A lysine on a loop of the target, a DUF1653 domain-containing protein, was the landmark of this site: the starting nanobody met it with a salt bridge, a backbone hydrogen bond and nonpolar packing. Every structure and binding effect here is a prediction model's best guess, and none was measured.

Target: MKRHEIEPGIYRHFKGNEYEVLGVAHHSETEEPFVVYRALYGDYGLWVRPLEMFCEKVDKNTYPDAEQEYRFERIRA

Starting nanobody: QVQLQESGGGLVQPGGSLRLSCAASGFTLNNYVMNWVRQAPGEGREWVSSISNRGGITYYADSVKGRFTIARDNVKNTLYLLMDSLKSDDTAVYYCARDPPGGHDDPFGFSSWGQGTQVTVSS

Folding the sequences together gives this model.
Amino acid sequence: MKRHEIEPGIYRHFKGNEYEVLGVAHHSETEEPFVVYRALYGDYGLWVRPLEMFCEKVDKNTYPDAEQEYRFERIRA
Amino acid sequence: QVQLQESGGGLVQPGGSLRLSCAASGFTLNNYVMNWVRQAPGEGREWVSSISNRGGITYYADSVKGRFTIARDNVKNTLYLLMDSLKSDDTAVYYCARDPPGGHDDPFGFSSWGQGTQVTVSS
Repeated sequence: MKRHEIEPGIYRHFKGNEYEVLGVAHHSETEEPFVVYRALYGDYGLWVRPLEMFCEKVDKNTYPDAEQEYRFERIRA
Repeated sequence: QVQLQESGGGLVQPGGSLRLSCAASGFTLNNYVMNWVRQAPGEGREWVSSISNRGGITYYADSVKGRFTIARDNVKNTLYLLMDSLKSDDTAVYYCARDPPGGHDDPFGFSSWGQGTQVTVSS
């Protein structure tokens, strides 16, 4: 999957938390794309992250033991 | 509301050990990624360690790997940093910090911080 193509589904952040990605929304004035997702823990809040930032790789200099290549990886539909 | 209170710092000789504690109130530790960060005099902050909200994944900075252990006690709602083989370079104020629930990557962009506890390693 290309890194700018975001499929809805369940994603795991490399620190272990899971999120439901709902899709990509756009800022109404700037048209900047944001991934919209719900935390599957705590109070199940909604979050947004800029699309390019959501698609970034794990910084392996800081987290050399991280198993994931990308900060968020889709683990199921 | 959300409060973090560090304790357990002090003066210790090189090669010694300390256990830092971070008591949490206003939230359940087990639901969040938790972190230790330190700041030596005249220096910027240095990330030390993280523990996942599900308790199975830990991360350490290379500078402390093999010497420090992050742990939590969910019954006491307390985070720990067990420090062994302490060196003078470990002298710093140690902070515990909570990740925001939105999946944070920045080692210093935490939603809540404690007030810190001083660790001094000196002969």

Numbering runs sequentially along each chain, without an antibody scheme. That lysine, target K15, was held by binder V33, D99 and H104. The binder's CDR3 also ran past target H13, Y19, Y37 and R49, while its CDR2 and framework met the target loop around Y63. Each variant was made from the best design so far, called the parent.

## Variant 1: G103P

Binder G103, in CDR3, hydrogen-bonded through its backbone to target H13, Y19 and R49. G103P probably impaired binding, going by the prediction, and was dropped. The model could not place this variant reliably. Proline removes the backbone NH and restricts the chain's angles, either of which could have upset the loop.

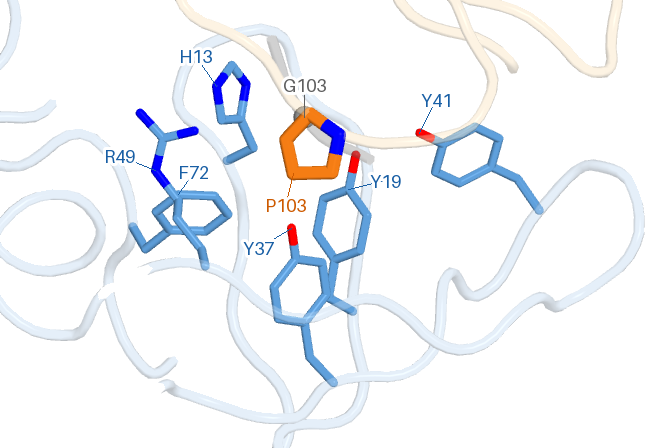
G103P, with the old residue in gray, the new in orange, and target H13, Y19, Y37, Y41, R49 and F72 in blue. The close-ups each come from a single predicted structure, whose polar contacts are dashed; the text follows the consensus of the predictions, so the two can differ.

## Variant 2: D105S

D105 in CDR3 formed salt bridges with target R49 and R71, hydrogen-bonded to H13 and Y63, and lay against F14. With D105S, the binder was predicted to grip about the same, so the parent stayed.

Serine hydrogen-bonded to target R49 and E56. Binder H104 gained bonds to target K15 and R71, while binder G103 lost its own. The new bonds may have offset the missing charge.

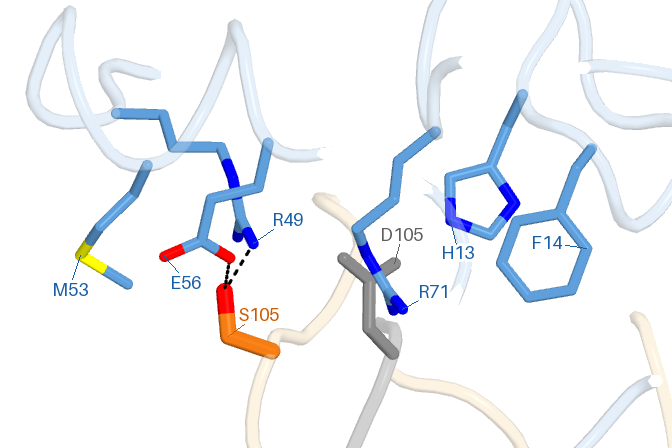
D105S among target H13, F14, R49, M53, E56 and R71.

## Variant 3: D99Y

D99 in CDR3 supplied the salt bridge to target K15. In predicted binding, the D99Y variant underperformed the parent and was set aside. No trustworthy pose emerged, but replacing a small acid with a bulky neutral ring presumably cost the lysine its charge partner.

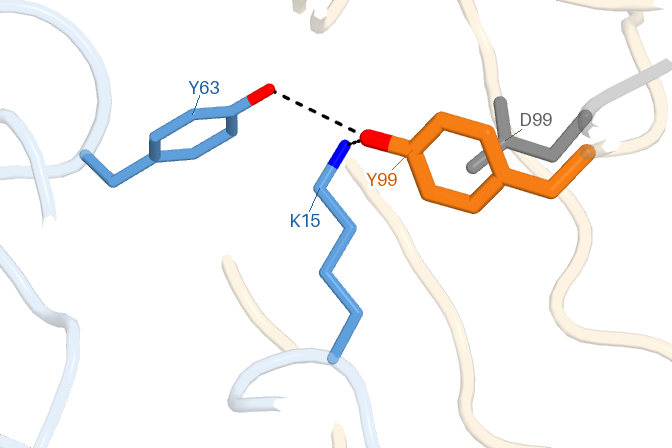
D99Y beside target K15 and Y63.

## Variant 4: H104T

H104 in CDR3 held target K15 through a backbone hydrogen bond. With H104T, computed binding went up sharply, and this became the parent.

Threonine kept that bond, and a few neighboring contacts disappeared, including binder G103's bond to target H13. The contacts therefore don't explain the gain. Perhaps a smaller side chain let the loop settle more comfortably.

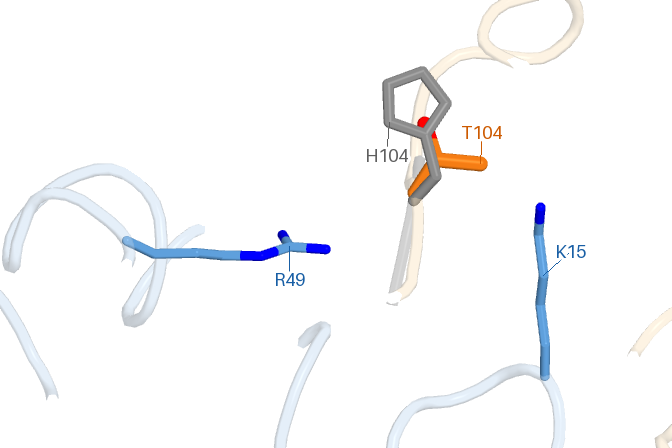
H104T near target K15 and R49.

## Variant 5: G103T

In the new parent, binder G103 made a backbone hydrogen bond to target Y19. The predicted effect of G103T was strongly unfavorable, and glycine stayed.

Threonine hydrogen-bonded to target H13 and pressed against it and F72. However, binder T104 lost target K15, and binder D105 lost target H13 and F14 while nearing the like-charged E56. Making room for a side chain apparently displaced the residues that followed.

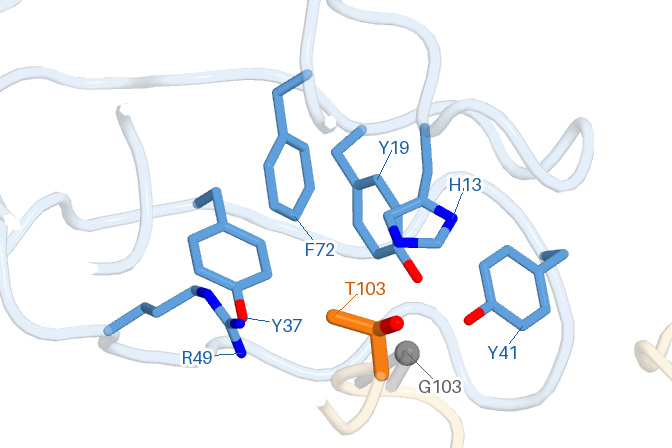
G103T among target H13, Y19, Y37, Y41, R49 and F72.

## Variant 6: D106P

D106 in CDR3 only grazed target Y63. Predicted affinity with D106P was severely compromised, and the variant was discarded. It gave no dependable pose. With so little direct contact to lose, the likelier cause was proline's constraint on the loop backbone.

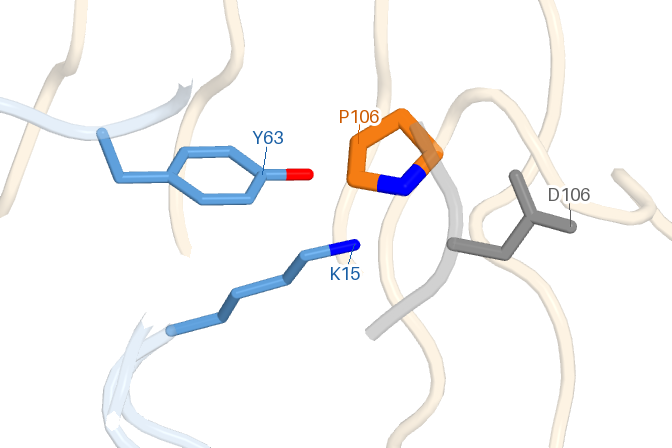
D106P laid onto the parent's pose, with target K15 and Y63.

## Variant 7: N31D+F108L+F110L

N31 in CDR1 brushed target Y41. In CDR3, F108 had no lasting contact and F110 skimmed target K15. N31D+F108L+F110L probably improved binding, according to the model, and all three were carried forward.

D31 lightly touched target N17, Y41 and G42, while neither leucine engaged the target. Binder Y32 and N53 gained packing against target G42 and N17 respectively, and binder Y59 lost its packing with target D65. Better seating of CDR1 is plausible, but no single substitution can be credited.

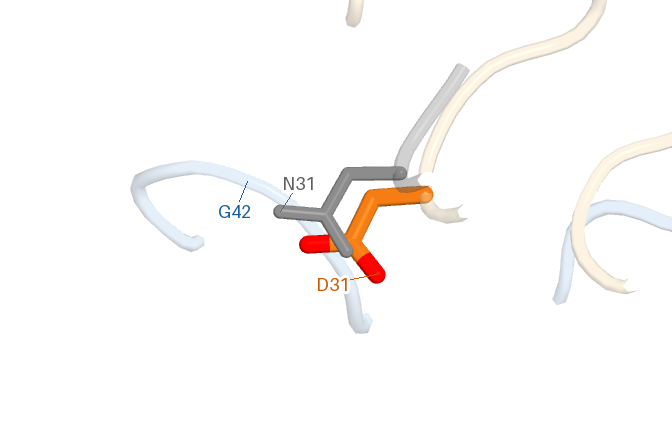
N31D next to target G42.

## Variant 8: N53W

N53 in CDR2 rested against target N17. With N53W, the binder was expected to grip about as well as before, and the parent was retained.

Tryptophan covered target G16, N17 and E18 and made a backbone-to-backbone bond with K15. Meanwhile, binder Y32 left target G42 and binder Y59 left target K15, so gains and losses may have cancelled.

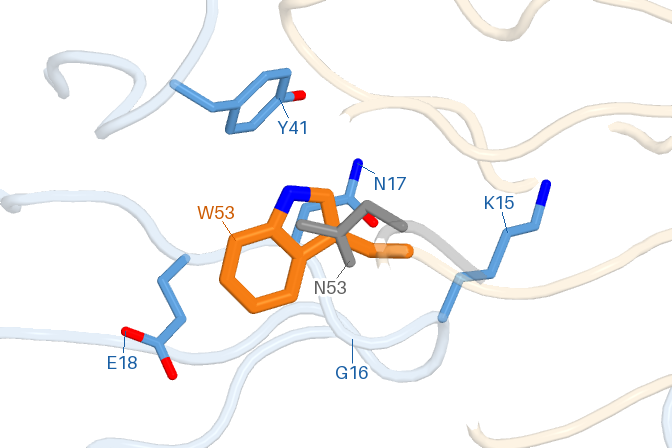
N53W with target K15, G16, N17, E18 and Y41.

## Variant 9: G103V

Binder G103 now had only glancing contact with target Y19, Y41 and R49. The G103V variant's modelled binding fell short of the parent's, so it was not kept.

Valine nestled against target H13, Y19, R49 and F72. Binder T104 switched its backbone bond from target K15 to R71, and binder D105 again lost target H13 and approached E56. Polar threonine and nonpolar valine caused similar shifts, suggesting a problem of bulk or backbone geometry.

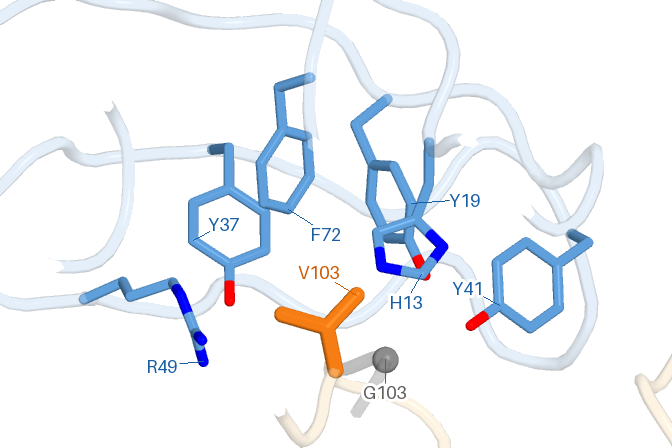
G103V among target H13, Y19, Y37, Y41, R49 and F72.

## Variant 10: T58I+D106N+L110F

T58 in CDR2 and D106 and L110 in CDR3 all lacked persistent target contacts. With T58I+D106N+L110F, predicted binding stayed put, and so did the parent.

N106 just reached target Y63, the restored F110 skimmed target K15, and I58 remained out of contact. Binder Y32 and N53 lost the packing gained in variant 7, which suggests those contacts were not decisive.

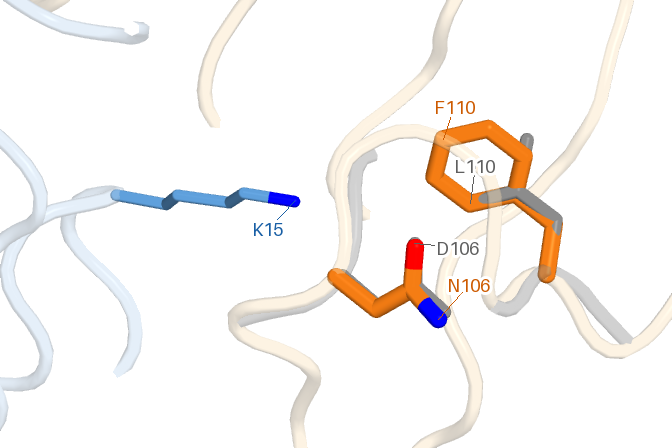
D106N and L110F with target K15.

## Variant 11: D31V+G102Y+D105I

Binder D31 lightly touched target N17, Y41 and G42. In CDR3, the G102 backbone bonded to target Y37, and D105 engaged target H13, R49 and R71. The computed effect of D31V+G102Y+D105I was heavily unfavorable, and none was kept.

V31, Y102 and I105 packed against target Y41, W47 and M53 respectively. But position 105's salt bridges were gone, as was binder T104's bond to target K15. Since serine had been tolerated at 105, charge loss alone seems an incomplete explanation, and added bulk may have distorted CDR3.

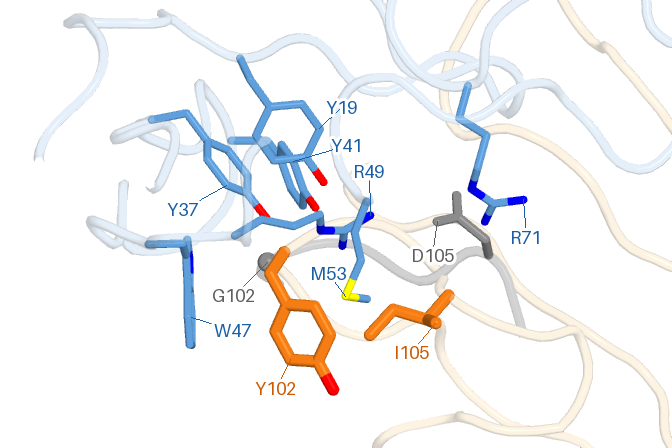
D105I and G102Y with target Y19, Y37, Y41, W47, R49, M53 and R71.

## Variant 12: D99P

Binder D99 still paired with target K15. Expected affinity with D99P was badly compromised, so aspartate stayed.

Proline made no stable target contact, and binder T104 also lost its bond to the lysine. Two very different replacements had now fared poorly, which points to the salt bridge, though proline may also have bent the loop.

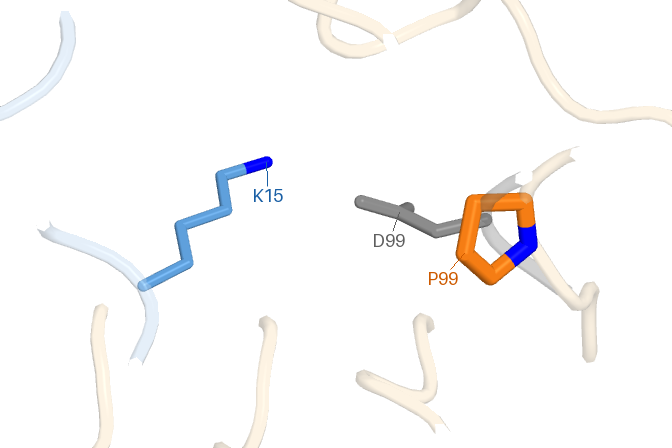
D99P beside target K15.

## Variant 13: N53Q+Y59S+G102K

Binder N53 lay against target N17, and binder G102 bonded to target Y37. Y59 in CDR2 hydrogen-bonded to the target's F14 backbone and packed with F14, K15, Y63 and A66. N53Q+Y59S+G102K probably impaired binding greatly, as modelled, and was rejected.

No reliable pose was available to inspect. Losing the tyrosine ring or putting a lysine into the glycine pair could each be responsible, but the substitutions were not separated.

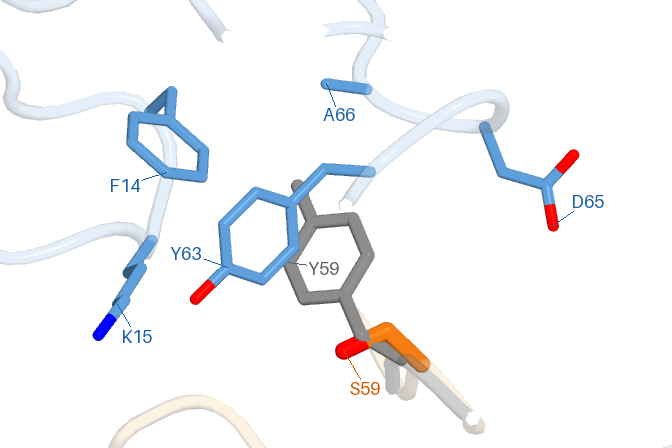
Y59S laid onto the parent's pose, with target F14, K15, Y63, D65 and A66.

## Variant 14: D31F+N53L+T104S

Binder D31 sat loosely by target N17, Y41 and G42, while binder N53 and T104 contacted target N17 and K15 respectively. With D31F+N53L+T104S, the predicted grip was about the same, and the parent remained.

F31 only brushed target Y41 and G42, L53 leaned on target N17 and Y41, and S104 kept the backbone bond to target K15. Serine seemed an acceptable stand-in for threonine, and the extra hydrophobic surface brought no evident benefit.

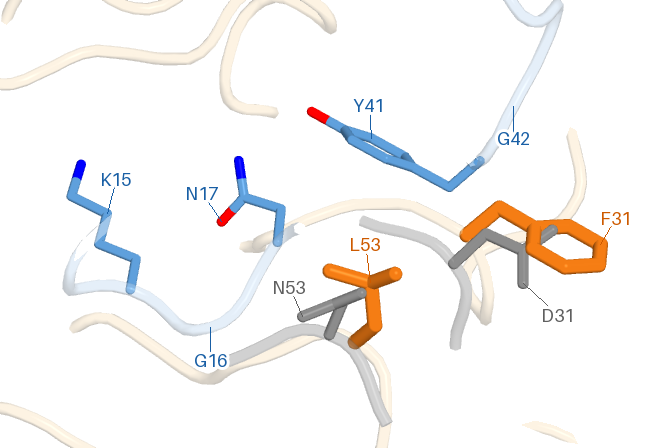
N53L and D31F with target K15, G16, N17, Y41 and G42.

## Variant 15: Y32Q+V33Q+T104Y

In CDR1, Y32 lay against target Y41 and G42, and V33 against target K15, which binder T104 also held. The Y32Q+V33Q+T104Y variant's computed binding fell far below the parent's, and it was dropped.

The model found no convincing placement. Two packing residues had become glutamines and position 104 again carried a ring, and any of these changes might have done the damage.

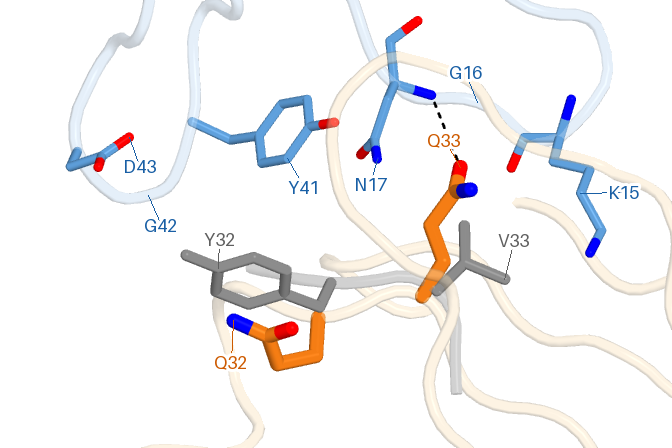
V33Q and Y32Q with target K15, G16, N17, Y41, G42 and D43.

## Variant 16: V33M+Y59W+D105S

Binder V33 and Y59 both touched target K15, with Y59 also bonding to the target's F14 backbone. Binder D105 held target H13, R49 and R71. With V33M+Y59W+D105S, predicted binding went down steeply, leaving the parent in place.

The pose was too uncertain to read. D105S alone had been neutral, albeit in an earlier parent, so suspicion falls on the larger residues at 33 and 59, which may have crowded the lysine's loop.

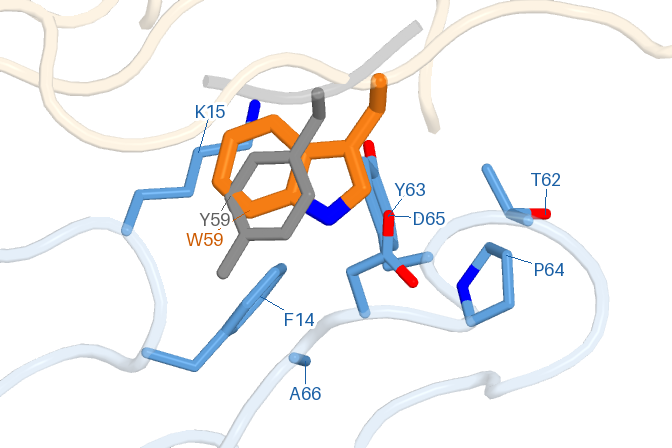
Y59W with target F14, K15, T62, Y63, P64, D65 and A66.

## Variant 17: L29F

L29 in CDR1 made no sustained contact with the target. The predicted effect of L29F was favorable, and it was kept.

Phenylalanine did not engage the target either. However, binder D31 now hydrogen-bonded to target N17 and the G42 backbone and packed against Y41, while binder Y32 and N53 lost their packing with target G42 and N17. The larger side chain may have repositioned CDR1 from within.

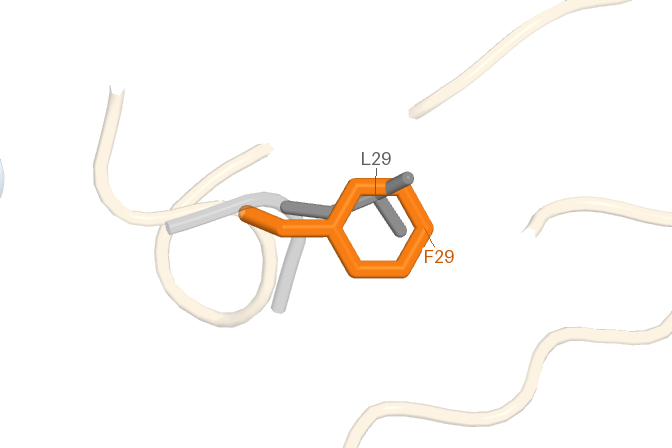
L29F, with no target residue close enough to be drawn.

## The best design

The best design was L29F+N31D+H104T+F108L+F110L, predicted to bind far better than the start, with a confidently modelled interface.

Sequence: QVQLQESGGGLVQPGGSLRLSCAASGFTFNDYVMNWVRQAPGEGREWVSSISNRGGITYYADSVKGRFTIARDNVKNTLYLLMDSLKSDDTAVYYCARDPPGGTDDPLGLSSWGQGTQVTVSS

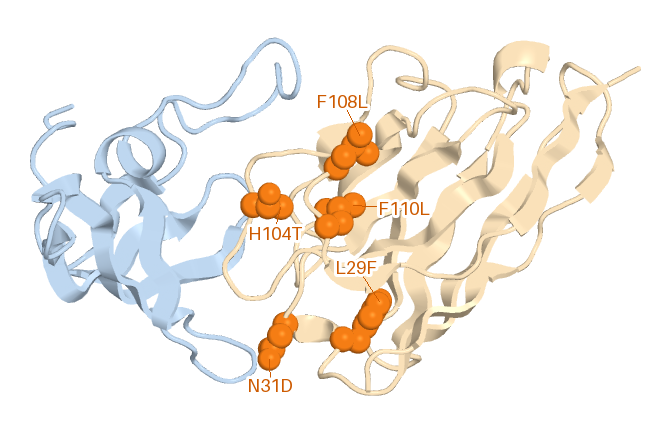
The whole final complex, with the target in pale blue, the binder in pale orange and side chains that differ from the start as orange spheres.

## What this target wants

The predictions favored a binder that surrounded target K15, with aspartate at 99 for the salt bridge, valine at 33 for packing, and a small hydroxyl-bearing residue at 104 bonding through its backbone. Tyrosine at 59 spanned target F14 and Y63, although 33 and 59 were only changed alongside other positions. Binder W47 and K65, never varied, met the target loop from T62 to D65.

In CDR3, the predictions favored glycine at 103 and, less certainly, at 102. Aspartate at 105 paired with target R49 and R71, though serine was tolerated in the starting design. In CDR1, the favored arrangement had phenylalanine at 29, with D31 and Y32 against target Y41. Binder position 53 accepted larger hydrophobic residues without predicted gain.

The changes to avoid were proline at binder 99, 103 or 106, loss of the acid at 99, and bulk in the stretch from 102 to 105, where new packing repeatedly came at the expense of existing polar contacts.